# Fitting a minibinder to a UPF0102 protein

The binder covered a patch of strands and loops, together with the end of a helix, on UPF0102 protein F4X27_02895 from Chloroflexota. All structures here were computed, and every verdict on binding was a prediction from a modelled interface, not a measurement.

Target sequence: MRRAYGSVTSRVRLGQWGERQARLYLEAEGYGIVAANFRCRAGEMDIVAIECDELVFVEVKTRRGDAYGQAEESISSVRAGRLVTVAEEFLQSRSAFPYDSETPWRIDLVCVNLDSSGRLLNINHIRHAVEF

Starting minibinder, 64 residues: MPKEYSPEMRAKLDKFFADFEAYKADPSNNTLAKFLGQPITPEEEAEFDSMLRYYKRVVAEQDR

The two are predicted to dock like this:
Amino acid sequence: MRRAYGSVTSRVRLGQWGERQARLYLEAEGYGIVAANFRCRAGEMDIVAIECDELVFVEVKTRRGDAYGQAEESISSVRAGRLVTVAEEFLQSRSAFPYDSETPWRIDLVCVNLDSSGRLLNINHIRHAVEF
Amino acid sequence: MPKEYSPEMRAKLDKFFADFEAYKADPSNNTLAKFLGQPITPEEEAEFDSMLRYYKRVVAEQDR
């Protein structure tokens, strides 16, 4: 395949790599993975996981270099509203089976922090990152 | 604290995964596909396999 400029940016690859690291982290912490990169008309959900009987919708933030110490580890109210809508769409879809809208669920944030070389520094897992 | 499925959730998951296992053993068994309202896609089959492995792990820990 011929390499074309603009076909894949370093930010796109960084985000994809960060989501992979978040998935590995969740699996190592004992979560099951139900879906990845769920998409609907309202938006996207990076990872859908299960912790026993609770569905965990995971937003992943990936950061590198000097921005690491300046970033807020939170989800804005606008973003939070969109993520709630996406989670509700997931629960009504075939992708949720065997789970459904009566299954307990929450939204978490996983921050994947990298050094300037792209090496993993740490993962910060913020449970219940959206209150509703 | 150990992870445990509630009795209600466990009953639901037992039923779902039993139907999935029956489908895997004999693809002409359409119990799960009828429940889902359409045939199981290859992507869905892979996802259900992953969830089944997770489920079996958790159940094994509960029954230890």
């Amino acid at each position: 395949m011929r390499r074309a400029y603009g076909s894949v940016t370093s930010r796109v690859r960084l985000g994809q790599w960060g989501e992979r690291q978040a998935r590995l982290y969740l699996e190592a912490e004992g979560y099951g993975i139900v879906a990845a990169n769920f998409r609907c008309r309202a938006g996207e959900m990076d990872i859908v996981a299960i912790e026993c009987d609770e569905l965990v919708f995971v937003e992943v933030k990936t950061r590198r270099g000097d921005a690491y110490g300046q970033a807020e580890e939170s989800i804005s109210s606008v973003r939070a509203g969109r993520l709630v809508t996406v989670a509700e769409e997931f629960l009504q879809s075939r992708s949720a089976f065997p789970y459904d809208s009566e299954t307990p669920w929450r939204i978490d944030l996983v921050c994947v922090n990298l050094d300037s070389s792209g090496r993993l520094l740490n993962i910060n897992h913020i449970r219940h990152a959206v209150e509703f | 604290m150990p992870k445990e499925y509630s009795p209600e959730m466990r009953a639901k998951l037992d039923k779902f995964f039993a139907d999935f296992e029956a489908y895997k053993a004999d693809p002409s068994n359409n119990t799960l596909a009828k429940f889902l309202g359409q045939p199981i896609t290859p992507e869905e089959e892979a996802e259900f396999d992953s969830m089944l492995r997770y489920y079996k792990r958790v159940v094994a820990e509960q029954d230890r």

One side of the target patch comprised Gly30 through Val34 and Ile50 through Asp53. The other ran from helical Arg94 and Ser95 into a loop bearing Phe97, Pro98, Tyr99 and Asp100. Each variant was made from the working design, the best binder so far, and compared with it.

## Variant 1

Binder Phe35 to Lys, in helix 2, accompanied Glu44 to Phe, in helix 3. Phe35 had touched target Phe97, and Glu44 had formed a salt bridge with target Arg94. The pair was predicted to improve binding and was kept.

Lys35 still touched target Phe97, now joined by binder Leu32, while Phe44 lay against target Arg94 and Ser95. Packing may have compensated for the lost salt bridge, but neither replacement could be credited alone.

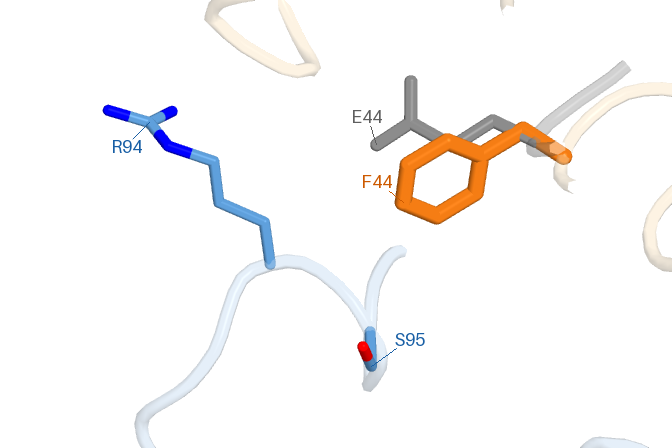
Glu44 to Phe is shown beside target Arg94 and Ser95, with the old side chain gray, the new one orange and target residues blue. Dashes in these pictures mark polar contacts in a single prediction; some don't hold up in repeat predictions, and the text doesn't count them.

## Variant 2

Binder Tyr54 to Asn replaced a helix 3 residue that contacted target Tyr31, Gly32 and Ile50 and hydrogen-bonded to the Cys52 backbone. The variant scored below the working design and was dropped.

Asn54 bonded to the target's Gly30 backbone and still met Tyr31 and Gly32, but lost Ile50 and Cys52. The small amide probably could not span the same surface.

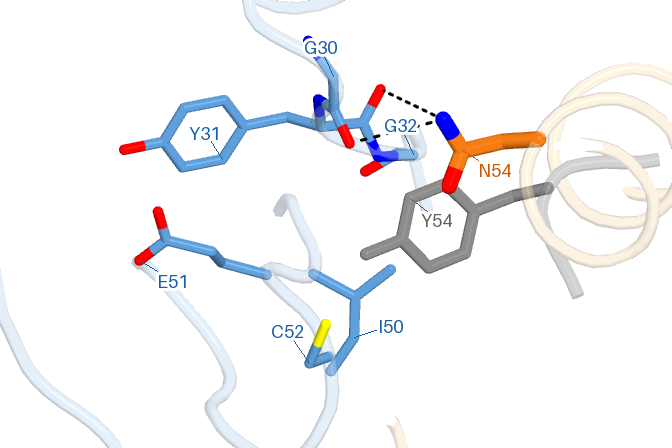
Tyr54 to Asn is shown with target Gly30, Tyr31, Gly32, Ile50 and Cys52.

## Variant 3

Binder Phe44 to Gln exchanged the ring lying against target Arg94 and Ser95 for an amide. By the model, this variant was more likely to bind, and it became the working design.

Gln44 made no lasting target contact, so its own interactions did not explain the gain. Changes elsewhere may have contributed: binder Tyr5 hydrogen-bonded to target Tyr99, and binder Met9 and Leu13 reached target Pro98.

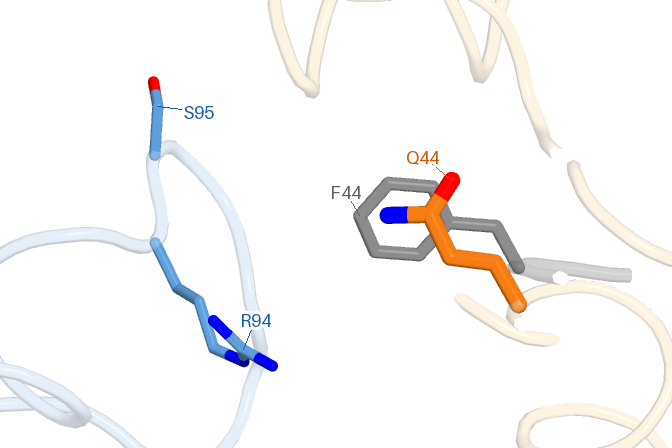
Phe44 to Gln appears beside target Arg94 and Ser95.

## Variant 4

Binder Ser6 to Arg, in the opening loop, came with Tyr54 to Asp. Ser6 had hydrogen-bonded to target Asp53, while Tyr54 had engaged target Tyr31, Gly32, Ile50 and Cys52. The pair was expected to reduce affinity greatly and was discarded.

The binder could not be placed reliably. Losing either the serine's bonding or the tyrosine's broad packing could have been responsible.

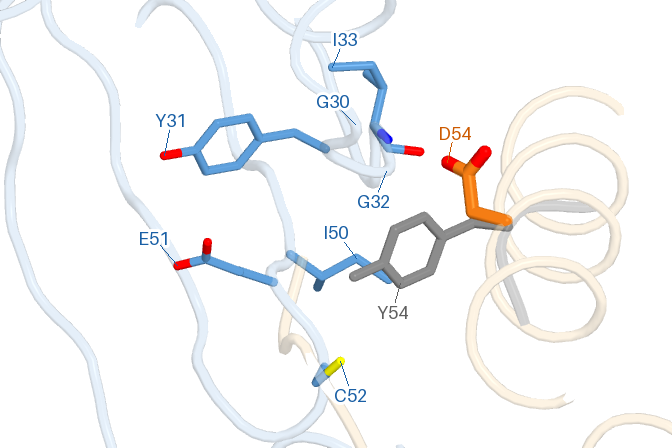
Tyr54 to Asp is overlaid on the earlier pose near target Tyr31, Gly32, Ile50 and Cys52.

## Variant 5

Binder Lys12 to Glu reversed a helix 1 charge that had paired with target Asp100. This variant scored far below the working design, so Lys12 stayed.

No dependable binding arrangement emerged. A salt bridge had probably given way to repulsion between carboxylates.

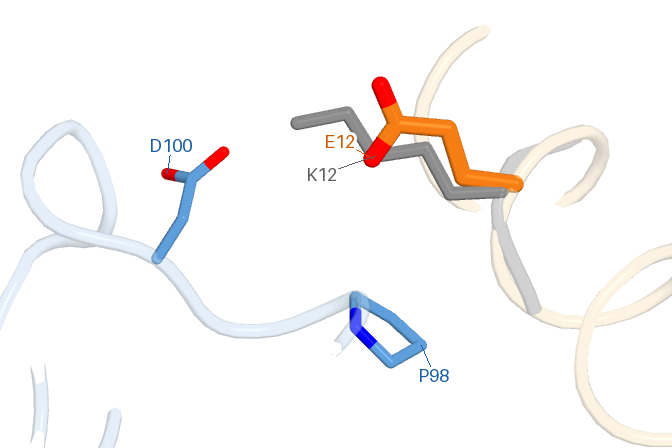
Lys12 to Glu is overlaid on the earlier pose beside target Pro98 and Asp100.

## Variant 6

Binder Glu47 to Gln neutralized a helix 3 side chain resting against target Val34 and Ala35. Expected to enhance affinity, the replacement was carried forward.

Gln47 hydrogen-bonded to the backbone of target Val34, and binder Leu32 regained contact with target Phe97. An amide can donate hydrogen bonds and is easier to bury than a carboxylate, which may have suited this nonpolar stretch.

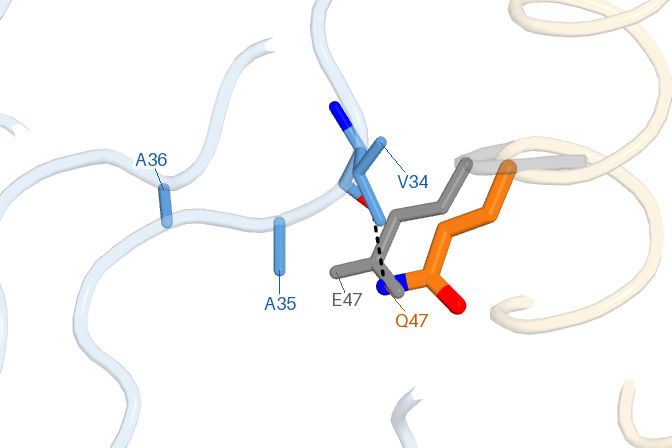
Glu47 to Gln is shown with target Val34, Ala35 and Ala36.

## Variant 7

Binder Tyr5 to Val shortened a loop residue touching target Cys52. The variant scored about level with the working design, which kept Tyr5.

Val5 preserved that contact, suggesting that a modest nonpolar side chain sufficed there.

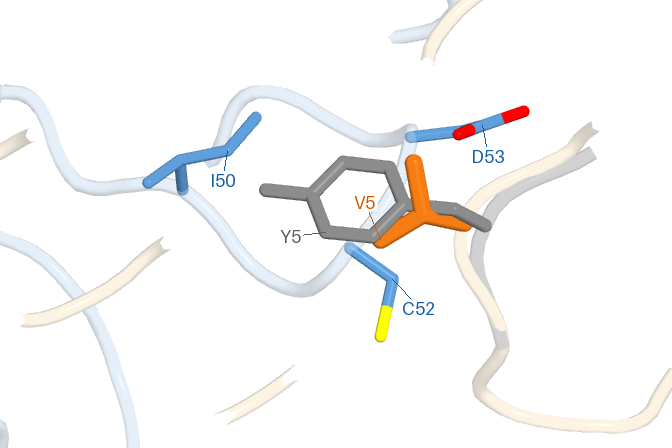
Tyr5 to Val appears near target Ile50, Cys52 and Asp53.

## Variant 8

Binder Gln44 to Phe put a ring back where glutamine had no regular target partner. The replacement was predicted to improve binding and was adopted.

Phe44 again met target Arg94 and Ser95, and binder Arg57 settled against target Gly30. The preference was opposite to that in variant 3, and the only sequence difference was Gln47, about one helical turn away. The value of Phe44 therefore seemed to depend on its neighbor.

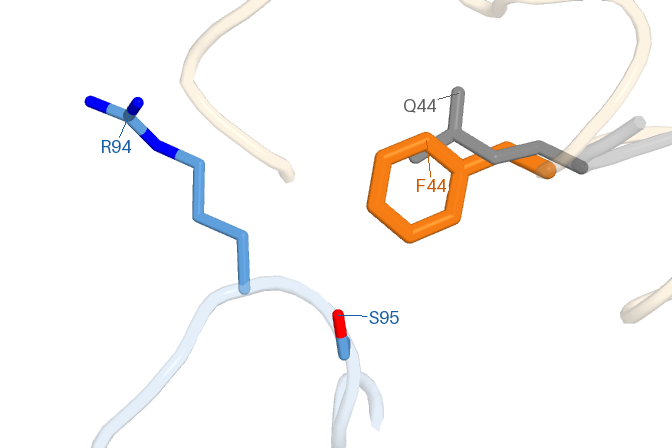
Gln44 to Phe is shown beside target Arg94 and Ser95.

## Variant 9

Binder Phe44 to Leu substituted a branched side chain for the ring contacting target Arg94 and Ser95. The model rated this variant less likely to bind, and Phe44 remained.

Leu44 made no persistent contact, and binder Gln38 also lost target Arg94. Hydrophobicity without the ring's reach and flat face was apparently insufficient.

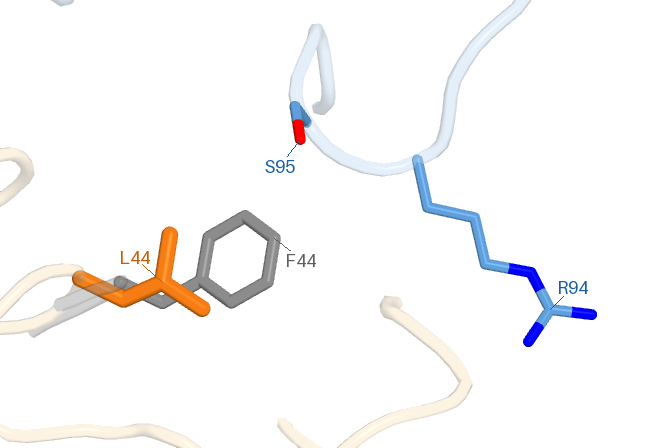
Phe44 to Leu appears with target Arg94 and Ser95.

## Variant 10

Binder Tyr5 to Phe was combined with Phe16 to Ile, in helix 1. Tyr5 had touched target Cys52, and Phe16 target Phe97 and Pro98. The pair scored below the working design and was set aside.

Both new residues kept those partners, but binder Met51 lost target Tyr99 and binder Arg57 lost target Gly30. Since position 5 had tolerated valine, Ile16 was the likelier cause, though it was not tested alone.

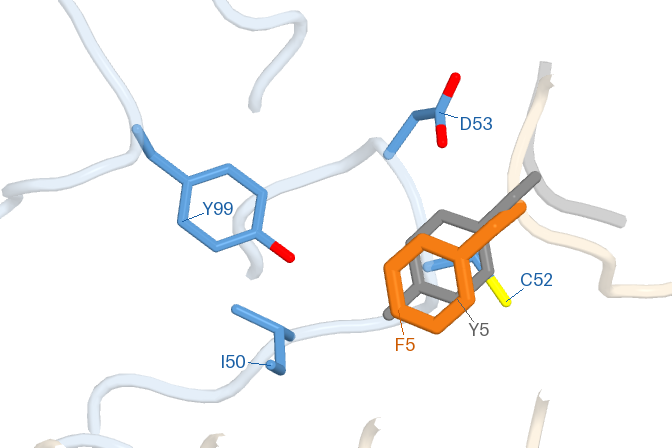
Tyr5 to Phe is shown with target Ile50, Cys52, Asp53 and Tyr99.

## Variant 11

Binder Lys35 to Phe accompanied Phe44 to Gln. Lys35 had lain against target Phe97, and Phe44 against target Arg94 and Ser95. Together they were predicted to impair binding severely, and neither replacement was kept.

Phe35 still touched target Phe97, but binder Leu32 no longer did, and Gln44 found no stable partner. The drop exceeded the gain from position 44 alone in variant 8, suggesting that Lys35 also mattered, perhaps by accommodating Leu32.

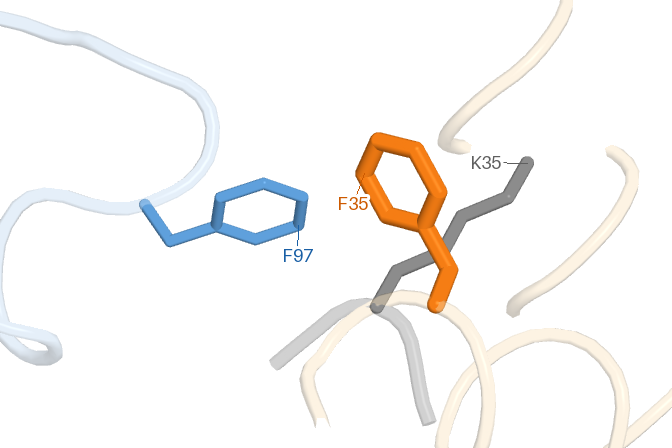
Lys35 to Phe appears beside target Phe97.

## Variant 12

Binder Phe48 to Leu changed a helix 3 residue in contact with target Phe97. This was expected to reduce affinity, so Phe48 was retained.

Leu48 only grazed the target ring, and binder Leu32 lost touch with it. The smaller side chain probably loosened the hydrophobic cluster there.

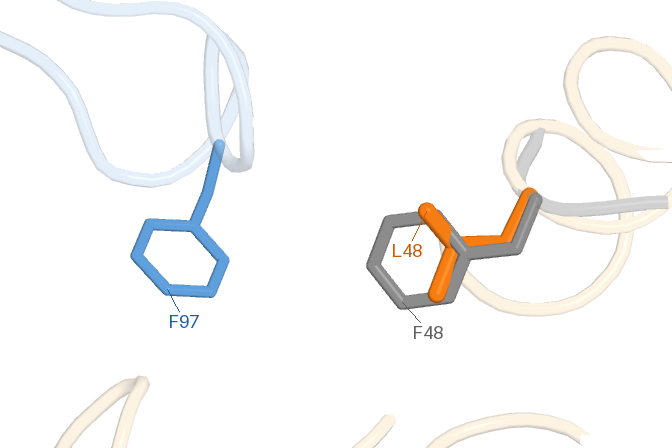
Phe48 to Leu is shown with target Phe97.

## Variant 13

Binder Met51 to Lys altered a helix 3 residue nestled among target Val34, Pro98 and Tyr99. Far less likely to bind by the model, the variant was rejected.

Its position on the target was uncertain. Methionine had bridged both sides of the patch, and burying a charge in that nonpolar space was probably costly.

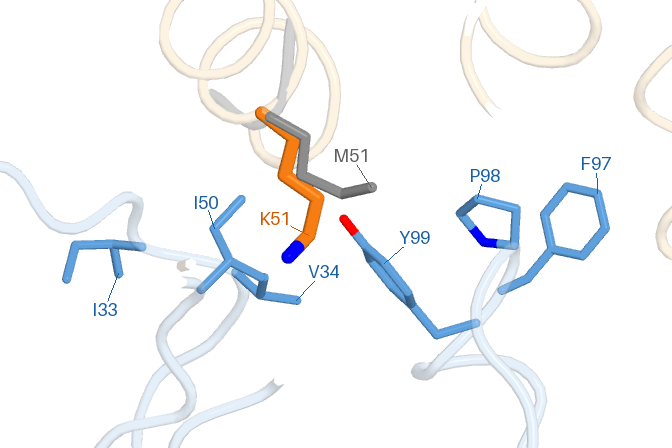
Met51 to Lys is overlaid on the earlier pose among target Val34, Ile50, Phe97, Pro98 and Tyr99.

## Variant 14

Binder Tyr5 to Ser placed a small polar residue where the ring had met target Cys52. It scored far below the working design and was not kept.

Ser5 hydrogen-bonded to target Asp53, but the Cys52 contact disappeared, and binder Ser6 lost a bond to that same aspartate. Given the tolerance for valine, nonpolar packing seemed to be what this position needed.

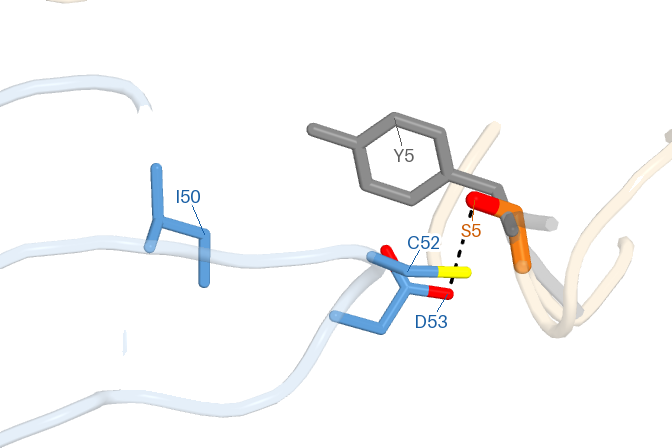
Tyr5 to Ser appears near target Ile50, Cys52 and Asp53.

## Variant 15

Binder Phe16 to Asp came with Leu32 to Val, in helix 2. Both old residues had touched target Phe97, and Phe16 also target Pro98. The pair was predicted to impair binding greatly and was discarded.

The model gave no trustworthy complex. A carboxylate facing nonpolar rings was a plausible cause, although shortening Leu32 may have contributed.

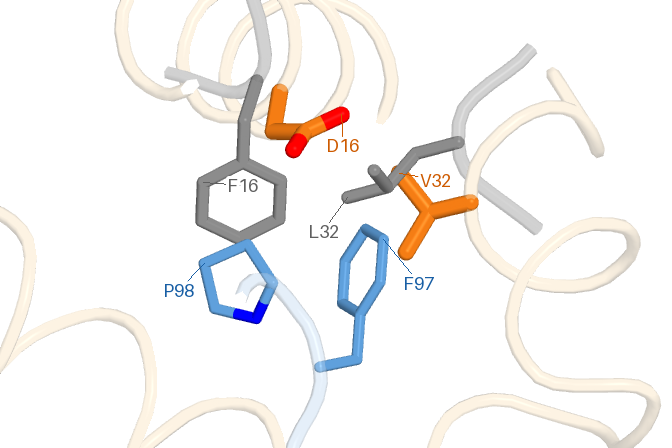
Phe16 to Asp and Leu32 to Val are shown with target Phe97 and Pro98.

## Variant 16

Binder Leu13 to Val shortened a helix 1 residue that only brushed target Pro98 and Tyr99. The replacement was expected to reduce affinity, and Leu13 stayed.

Val13 kept only a faint contact with target Tyr99, while binder Met51 lost target Pro98. Leucine may have helped by supporting neighboring side chains.

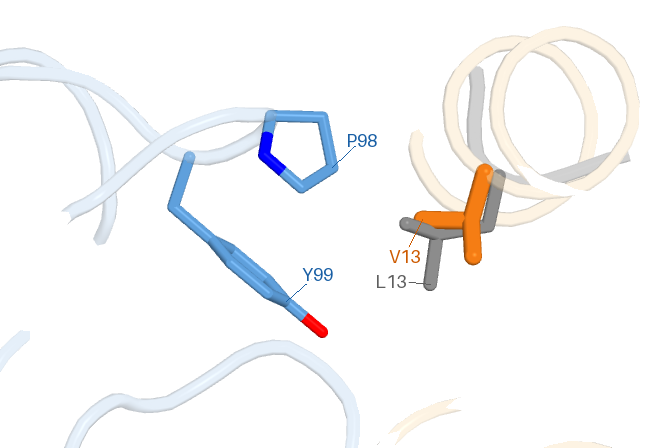
Leu13 to Val appears beside target Pro98 and Tyr99.

## Variant 17

Binder Phe16 to Leu exchanged the ring against target Phe97 and Pro98 for an aliphatic group. The variant scored far below the working design, which stood unchanged.

No reliable placement was found. Because leucine is also hydrophobic, the ring's size and shape probably mattered, consistent with the variants containing Ile16 and Asp16.

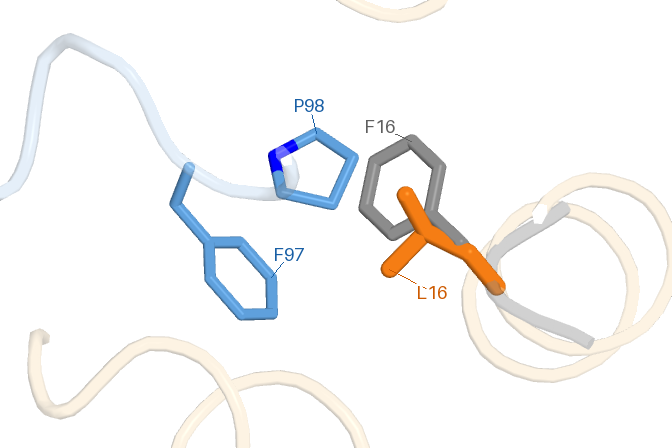
Phe16 to Leu is overlaid on the earlier pose beside target Phe97 and Pro98.

## The final design

The best design was variant 8, which carried Phe35 to Lys, Glu44 to Phe and Glu47 to Gln. By the model, it was far more likely to bind than the starting design.

Final sequence: MPKEYSPEMRAKLDKFFADFEAYKADPSNNTLAKKLGQPITPEFEAQFDSMLRYYKRVVAEQDR

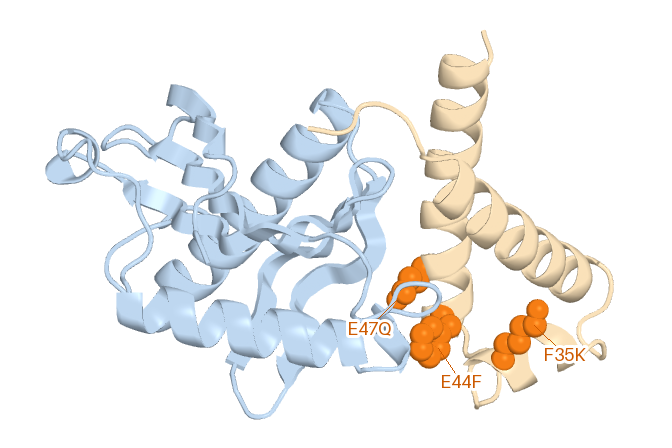
The final complex is shown with the target pale blue, the binder pale orange and side chains that differ from the start as orange spheres.

## What this target wanted from a binder

The predictions favored a nonpolar cluster around target Phe97 and Pro98, with aromatic rings at binder positions 16 and 48, methionine at 51 and leucine nearby at 13. Binder Leu32, Lys35 and Leu36 completed the cover of target Phe97. Across the patch, they favored tyrosine at binder position 54 and a side chain at 5, such as tyrosine or valine, that could rest against target Cys52.

At the edges, the model preferred a positive residue at binder position 12 opposite target Asp100 and a neutral amide at 47 beside target Val34. With that amide present, it preferred phenylalanine at 44 against target Arg94. The predictions argued against adding charge at 16, 51 or 54, putting an acid at 12, shrinking the cluster's aromatic residues, or trading nonpolar packing for hydrogen bonds from small side chains.